# Side-chain swaps in a minibinder against a Bacteroidota thioesterase

Target, a thioesterase from Bacteroidota (possibly one domain of it): MRTNEISFRIRYSETDQMGVVYHGNYAQYLELARVEWLRALGISYKNMEEGGIMLPVISLSIKYLKPALYDDLITVKVILNKKPAVRIEFDYEITNEAGELLATANTVLVFMDMKRKRPTKCPQLLLDKLKY

Starting design, an 88-residue minibinder: GKVRVTLTLLQALVLLARLAAIAPEYTVTVEFDIASPGAQERMVAALRSDEVEEEGVPRLSAGVRELRARVRDDEVTVDYEDDGAPFQ

Predicted structure:
């Protein structure tokens, strides 16, 4: 199991008139967190693209439990529970500064060969770093 | 029973807002067709828009807690379980 966390402050532009985070912004928070998860393993999205592999999202599920509000300091925890193959699946937990669970999420991404536009296996370099 | 509707992205946002207004906790699942490039980016742009498209959007019973959506190009197929007769 491999985890990573990022934290950031909710900005006014991310909220509606009542100070509640727009639902669509959660997807961007998840993306930021998984990009940093990869970076923590020494693998950037740019490096994968230079190697001819992109990683598009094919499924996104978010369970909203409590609202995130303007000026909250939120923490997004990314969790990899399963060995990647053609797909990589992440679970997420989003908490506020008080430790309350605001949302949970799941994303499924597919490793795509950019030249052939076809699914491909998880890069061996990533598998080696994950020590499955 | 089970409900399936085909909506635009803006109509789907109205449906999501109706769910958020009636459910203390809820789940939204979205699947993207990888043969339909740019669909995720268009969804994000629609979510940030102030535009509203309410005509043709179904009403939700108070018991609905989950929407499942499949996005292809600009079309959204939404599935959910509606346990009872619609409220007003």
């Amino acid at each position: 199991m491999r985890t990573n966390e990022i934290s950031f402050r909710i900005r006014y532009s991310e909220t509606d008139q009542m100070g509640v985070v727009y639902h669509g912004n959660y997807a961007q928070y998840l993306e930021l967190a998984r990009v940093e998860w990869l970076r923590a393993l020494g693998i950037s999205y740019k490096n994968m693209e230079e190697g001819g592999i992109m990683l598009p999202v094919i499924s996104l599920s978010i369970k909203y439990l409590k609202p995130a509000l303007y000026d909250d300091l939120i923490t997004v925890k990314v969790i990899l529970n399963k060995k990647p193959a053609v797909r990589i699946e992440f679970d997420y937990e989003i908490t506020n500064e008080a430790g309350e669970l605001l949302a949970t999420a799941n994303t499924v991404l597919v490793f795509m060969d950019m030249k052939r536009k076809r699914p491909t296996k998880c890069p061996q370099l990533l598998l080696d770093k994950l020590k499955y | 029973g089970k409900v399936r509707v085909t909506l635009t992205l803006l109509q789907a946002l109205v449906l999501l807002a109706r769910l958020a207004a009636i459910a203390p906790e809820y789940t939204v699942t979205v699947e993207f067709d990888i043969a339909s490039p740019g669909a995720q980016e268009r969804m994000v742009a629609a979510l940030r828009s102030d535009e509203v498209e309410e005509e043709g959007v179904p009403r939700l019973s108070a018991g609905v807690r989950e929407l499942r959506a499949r996005v292809r190009d600009d079309e959204v197929t939404v599935d959910y379980e509606d346990d009872g007769a619609p409220f007003q």

The site has two parts. One is an extended stretch of the target from Val57 to Leu65, mostly β-strand. The binder lays its second strand alongside, with binder Tyr26, Val28, Val30 and Phe32 forming backbone hydrogen bonds to target Tyr64, Ile62, Leu60 and Ile58, respectively. The other is a helical patch, including target His23, Gly24 and Gln28, which meets the binder's helices.

All structures and outcomes here are computed from models of the interface, and none is measured. Each mutant is made from the running best and compared with it.

## 1. R48L

This mutant is predicted to bind worse, so the starting design remains the running best. Binder Arg48, on the second helix, hydrogen-bonds to target Gln28, which a leucine side chain cannot do. Losing that bond may matter, but the mutant cannot be placed reliably on the target, so its contacts are unknown.

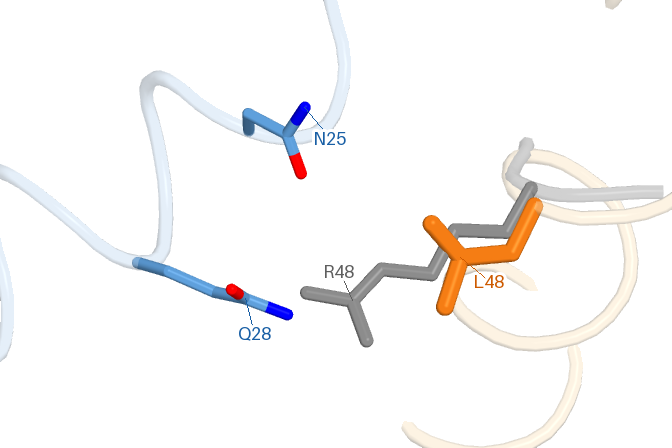
R48L, overlaid on the earlier design's pose, with the old side chain in gray, the new one in orange, and target Asn25 and Gln28 in blue. The close-ups each come from a single predicted structure, whose polar contacts are dashed; the text goes by what most predictions agree on, which may be fewer bonds.

## 2. Q40Y

Predicted affinity increases greatly, and this mutant becomes the running best. Binder position 40, also on the second helix, rests against target Val57 before and after the swap. A broad, rigid aromatic ring probably covers this hydrophobic residue better than a flexible, polar glutamine does.

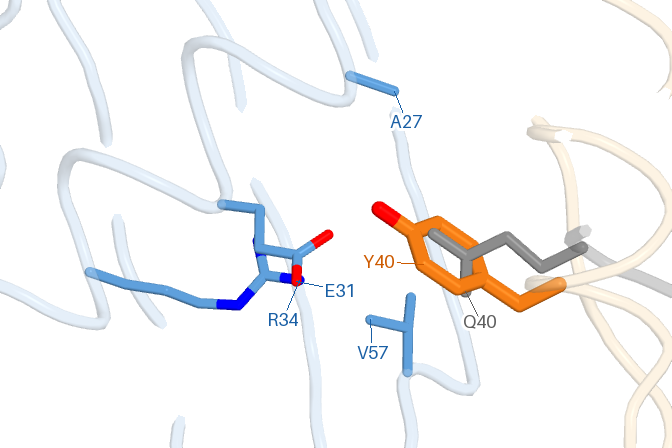
Q40Y with target Ala27, Glu31, Arg34 and Val57.

## 3. Y26L+M43V

The modelled interaction gets weaker, and neither swap is kept. Binder Leu26 preserves the backbone bond and packing with target Tyr64, but gives up the tyrosine's hydrogen bond and packing with target His23. On the binder's second helix, Met43 grazes target Leu60, whereas the shorter valine has no lasting contact. Either loss could be responsible.

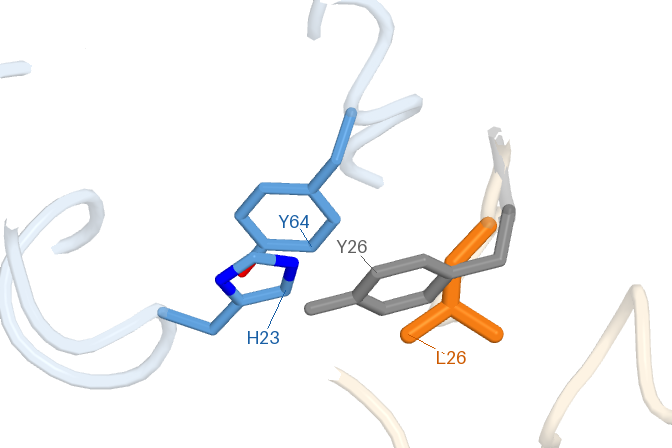
Y26L with target His23 and Tyr64.

## 4. Y26F+F32W

Predicted affinity is about the same, so the running best stands. Binder Phe26 still lies against target His23 and Tyr64, though it lacks the hydroxyl to bond with the histidine. Farther along the strand, binder Trp32 keeps the contacts with target Val57 and Ile58 and also reaches Leu60. Both positions seem to accept another aromatic ring, although a loss at one could mask a gain at the other.

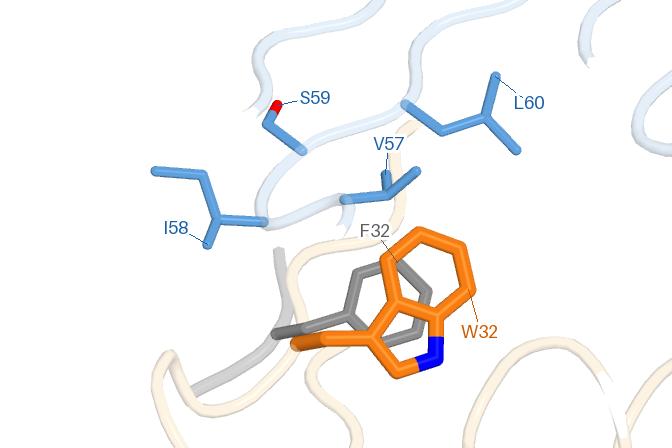
F32W with target Val57, Ile58, Ser59 and Leu60.

## 5. F32K

The modelled interface deteriorates sharply, and the binder keeps Phe32. Lysine holds the backbone bond and packing with target Ile58 but loses target Val57. Binder Val44 also comes away from target Gln28. A flexible chain with a charged tip is probably a poor replacement for a ring beside these hydrophobic residues.

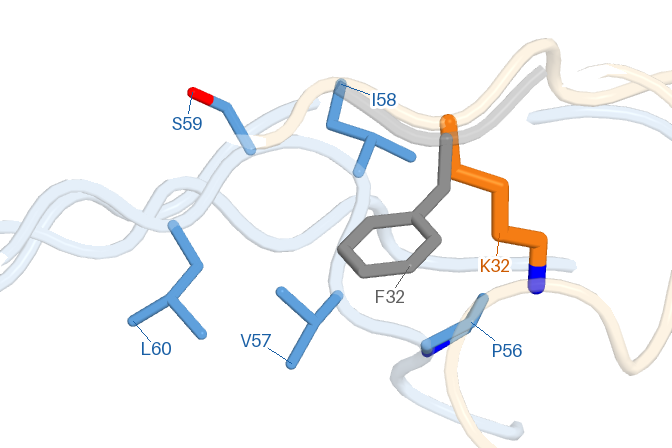
F32K with the target stretch from Pro56 to Leu60.

## 6. F32A

This mutant is predicted to bind far worse and is set aside. Alanine retains only the backbone bond to target Ile58, while binder Val44 shifts from target Gln28 to Ala27. Since a small neutral residue also fares badly, lysine's charge is unlikely to be the whole story. Phenylalanine and tryptophan both cover target Val57 and Ile58, which suggests that this position needs hydrophobic bulk as well as strand pairing.

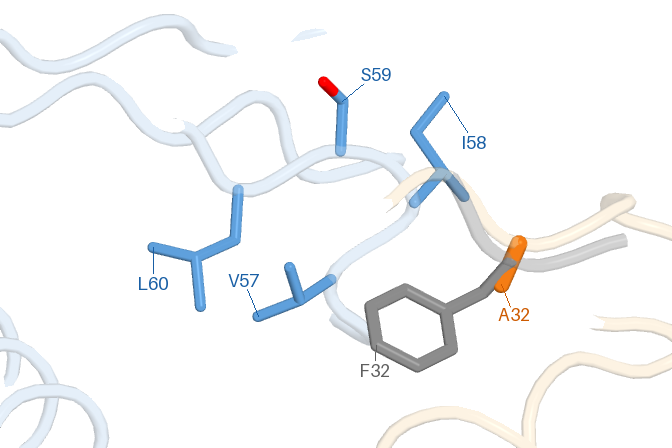
F32A with target Val57, Ile58, Ser59 and Leu60.

## 7. L16H+V30Y

The modelled interface improves, and both swaps join the running best. Binder Leu16, on the first helix, has no stable target contact in the Q40Y design. Histidine there nestles against target His23 and Tyr64 and hydrogen-bonds to the latter. Binder Tyr30 makes the same backbone bond to target Leu60 as valine does.

Meanwhile, binder Tyr26 loses its hydrogen bond to target His23, and binder Val28 leaves target Tyr64. Histidine's polar ring offers the more visible explanation for the gain, but the pair does not separate the two contributions.

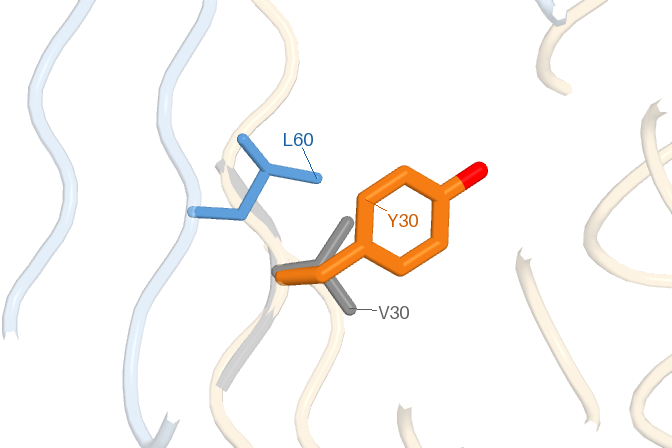
V30Y with target Leu60.

## 8. H16N

Predicted affinity decreases, so binder His16 stays. Asparagine still touches target His23 but neither packs against nor bonds to target Tyr64. Binder Arg48 also loses its hold on target Gln28. This single swap supports a role for histidine itself: the smaller amide can form hydrogen bonds in principle, but apparently lacks the ring's reach and surface.

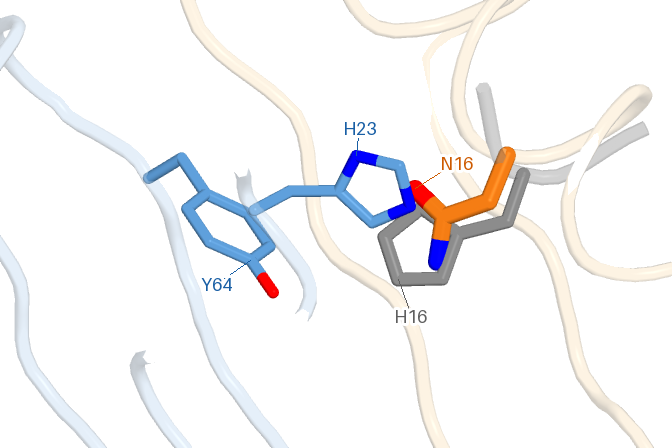
H16N with target His23 and Tyr64.

## 9. L13A

The modelled interaction gets stronger, making this the running best. Binder Leu13, on the first helix, has no persistent target contact, and alanine only brushes target His23. On the second helix, binder Val44 gains contact with target Ala27 while binder Leu47 loses target Gly24. The smaller side chain may let the helices settle differently, but the contacts do not clearly explain the gain.

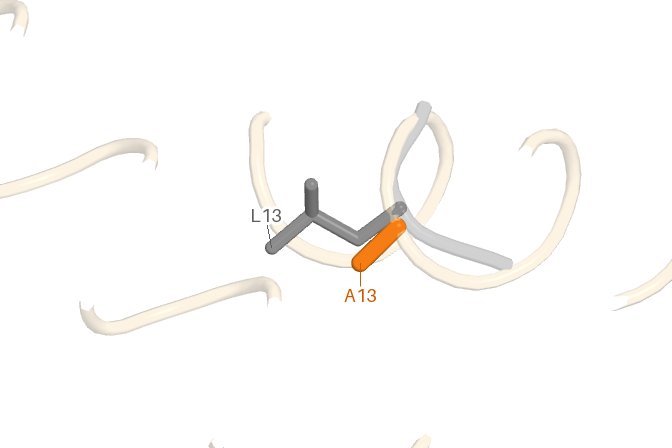
L13A, with no target residue near enough to be drawn.

## 10. R48L

This time predicted affinity hardly changes, and the binder retains Arg48. The arginine now lies against target Gly24 and Gln28 and hydrogen-bonds to target Asn25 and Gln28. Leucine forms no such bonds but packs against each of these residues, which may compensate. Compare mutant 1: the effect of a swap can depend on the sequence around it.

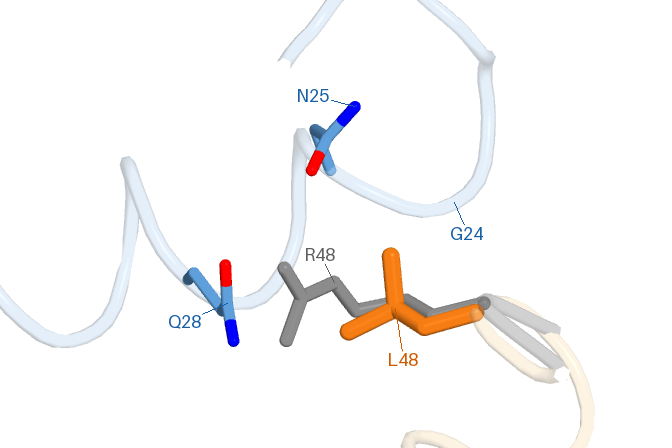
R48L with target Gly24, Asn25 and Gln28.

## 11. Y26S+T27F

The pair is predicted to bind worse and is dropped. Binder Ser26 keeps the backbone bond to target Tyr64 but no longer packs against it, and binder His16 loses that packing too. Binder Phe27 spreads over target Ser61, Ile62 and Lys63, which threonine only skims. Target Tyr64 also gains packing from binder Ala20 and a backbone bond from binder Glu25.

These additions do not rescue the design. Removing the ring at binder position 26 is a plausible cause, consistent with mutants 3 and 4, though that position is never changed alone.

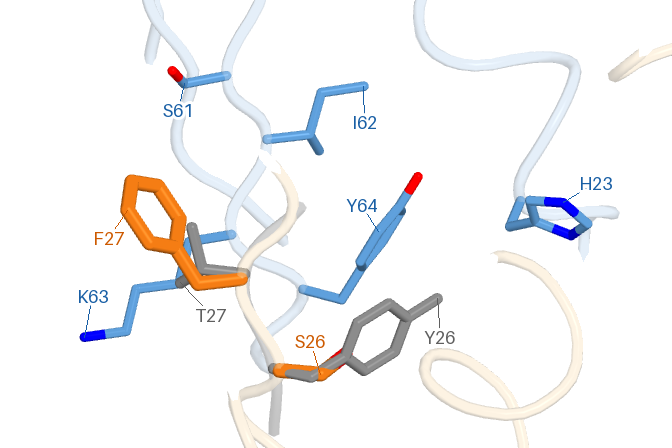
Y26S+T27F with target His23, Ser61, Ile62, Lys63 and Tyr64.

## 12. V28I

The modelled interaction is essentially unchanged, and the swap is not carried forward. Both residues make binder position 28's backbone bond to target Ile62, and both are β-branched and well suited to a strand. Binder His16 loses its hydrogen bond to target Tyr64 without evident cost, suggesting that this bond alone does not account for histidine's value.

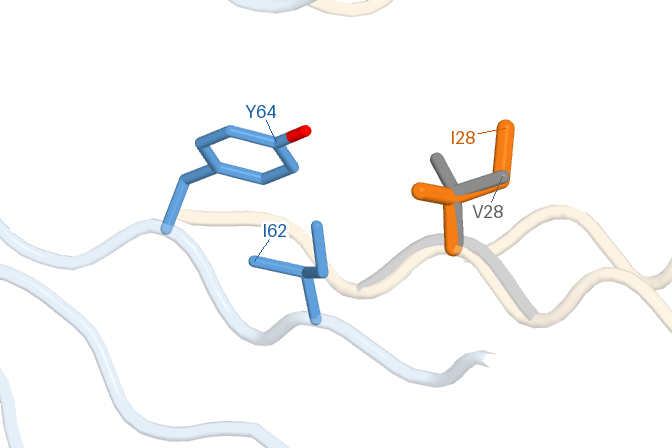
V28I with target Ile62 and Tyr64.

## 13. I34L+R48Q

Predicted affinity holds roughly level, leaving the running best in place. In the loop after the binder's second strand, Leu34 covers target Ile58, Val110 and Met112 as isoleucine does, and adds target Pro56. Binder Gln48 keeps the hydrogen bonds to target Asn25 and Gln28 without arginine's packing. Each swap preserves much of the local chemistry, hydrophobic in one case and polar in the other, which may explain the tolerance.

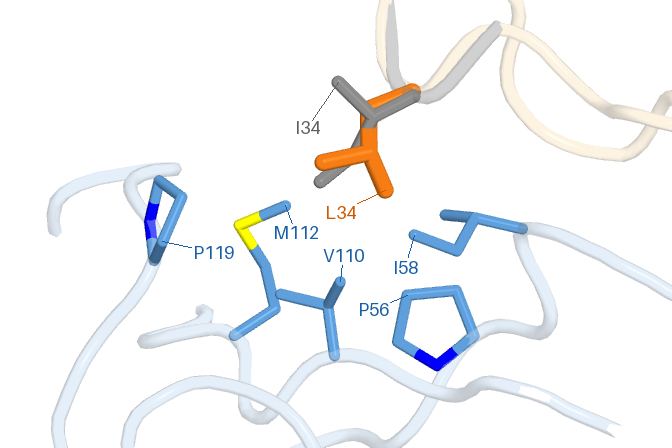
I34L with target Pro56, Ile58, Val110, Met112 and Pro119.

## 14. E81D

This mutant is predicted to bind about equally well and is not adopted. Binder position 81 sits on the fourth strand, where neither acid engages the target consistently. Shortening such a side chain while keeping its charge would be expected to matter little.

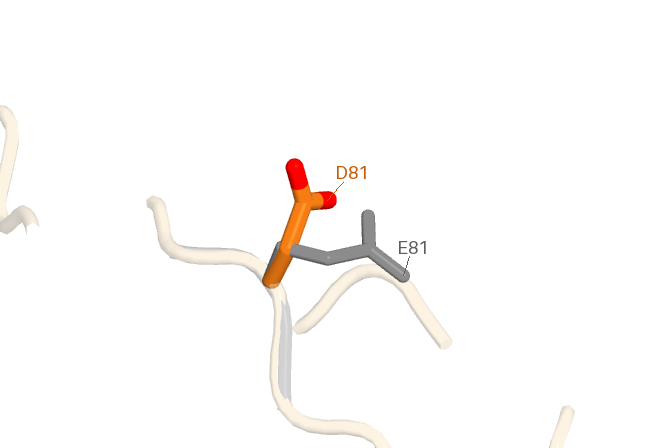
E81D, with no target residue close enough to show.

## 15. T27D+Y40I

Predicted affinity decreases steeply, and both swaps are discarded. Binder Ile40 still touches target Val57, and binder Asp27 leans on target Lys63. Elsewhere, binder Phe32 loses target Val57, binder Ala20 loses target His23, and binder His16 loses its bond to target Tyr64. Binder Tyr26 regains its bond to target His23, and binder Leu47 returns to target Gly24.

Given mutant 2, removal of the tyrosine ring is the likelier cause, since merely touching target Val57 seems insufficient. Aspartate is a poor strand former, however, and may share the blame.

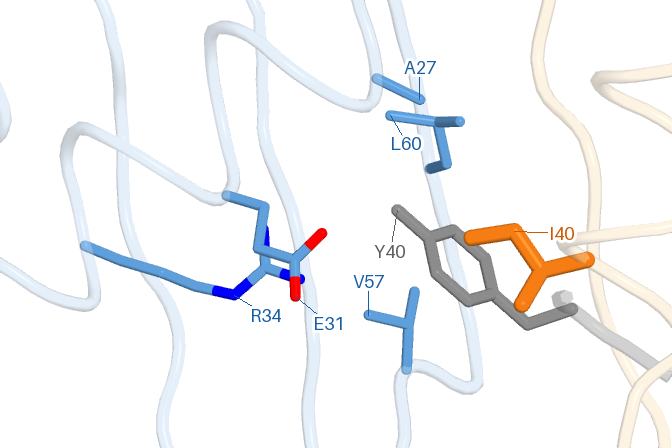
Y40I with target Ala27, Glu31, Arg34, Val57 and Leu60.

## 16. T27W

The modelled interface is about as good as before, so binder Thr27 remains. Tryptophan hydrogen-bonds to target Ser61 and rests on target Lys63, where threonine makes only glancing contact. The added contacts bring no clear gain. Still, tolerance of a large ring here supports the inference that Y26S is the costly swap in mutant 11.

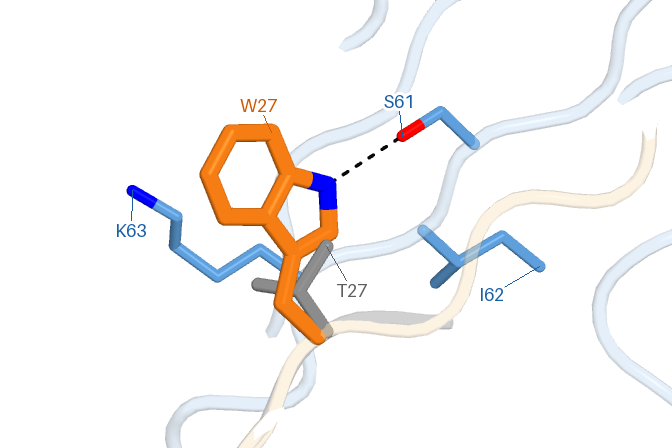
T27W with target Ser61, Ile62 and Lys63.

## The overall best design

Mutant 9, carrying L13A+L16H+V30Y+Q40Y, ranks highest. It is predicted to bind far better than the starting design, and its interface is modelled with confidence.

Final sequence: GKVRVTLTLLQAAVLHARLAAIAPEYTVTYEFDIASPGAYERMVAALRSDEVEEEGVPRLSAGVRELRARVRDDEVTVDYEDDGAPFQ

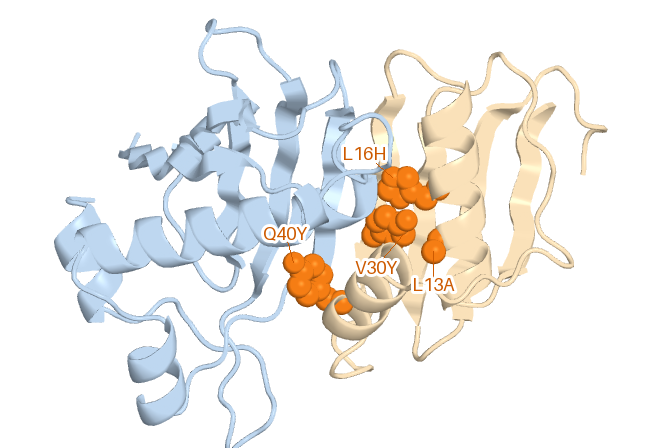
The whole final complex, with the target in pale blue, the binder in pale orange, and side chains that differ from the start as orange spheres.

## What this target wants from a binder

The predictions favor a binder strand paired with the target backbone from Ile58 to Tyr64, supported by rings at both ends. The clearest preferences lie around target Val57: an aromatic residue at binder position 32 and tyrosine at 40. Nearby, isoleucine or leucine at binder position 34 covers target Ile58, Val110 and Met112.

Around target His23 and Tyr64, the models favor histidine at binder position 16 and probably an aromatic residue at 26. Alanine is preferred to leucine at binder position 13, for unclear reasons, while the separate value of binder Tyr30 is untested. Binder Arg48 suits target Asn25 and Gln28, although the best design tolerates leucine there, or glutamine alongside I34L.

The predictions argue against small or charged replacements for binder Phe32, asparagine in place of binder His16 and, less certainly, removing the rings at binder positions 26 and 40. Backbone pairing survives several of the damaging swaps, so high predicted affinity appears to require side chains that also cover the target's hydrophobic and aromatic surfaces.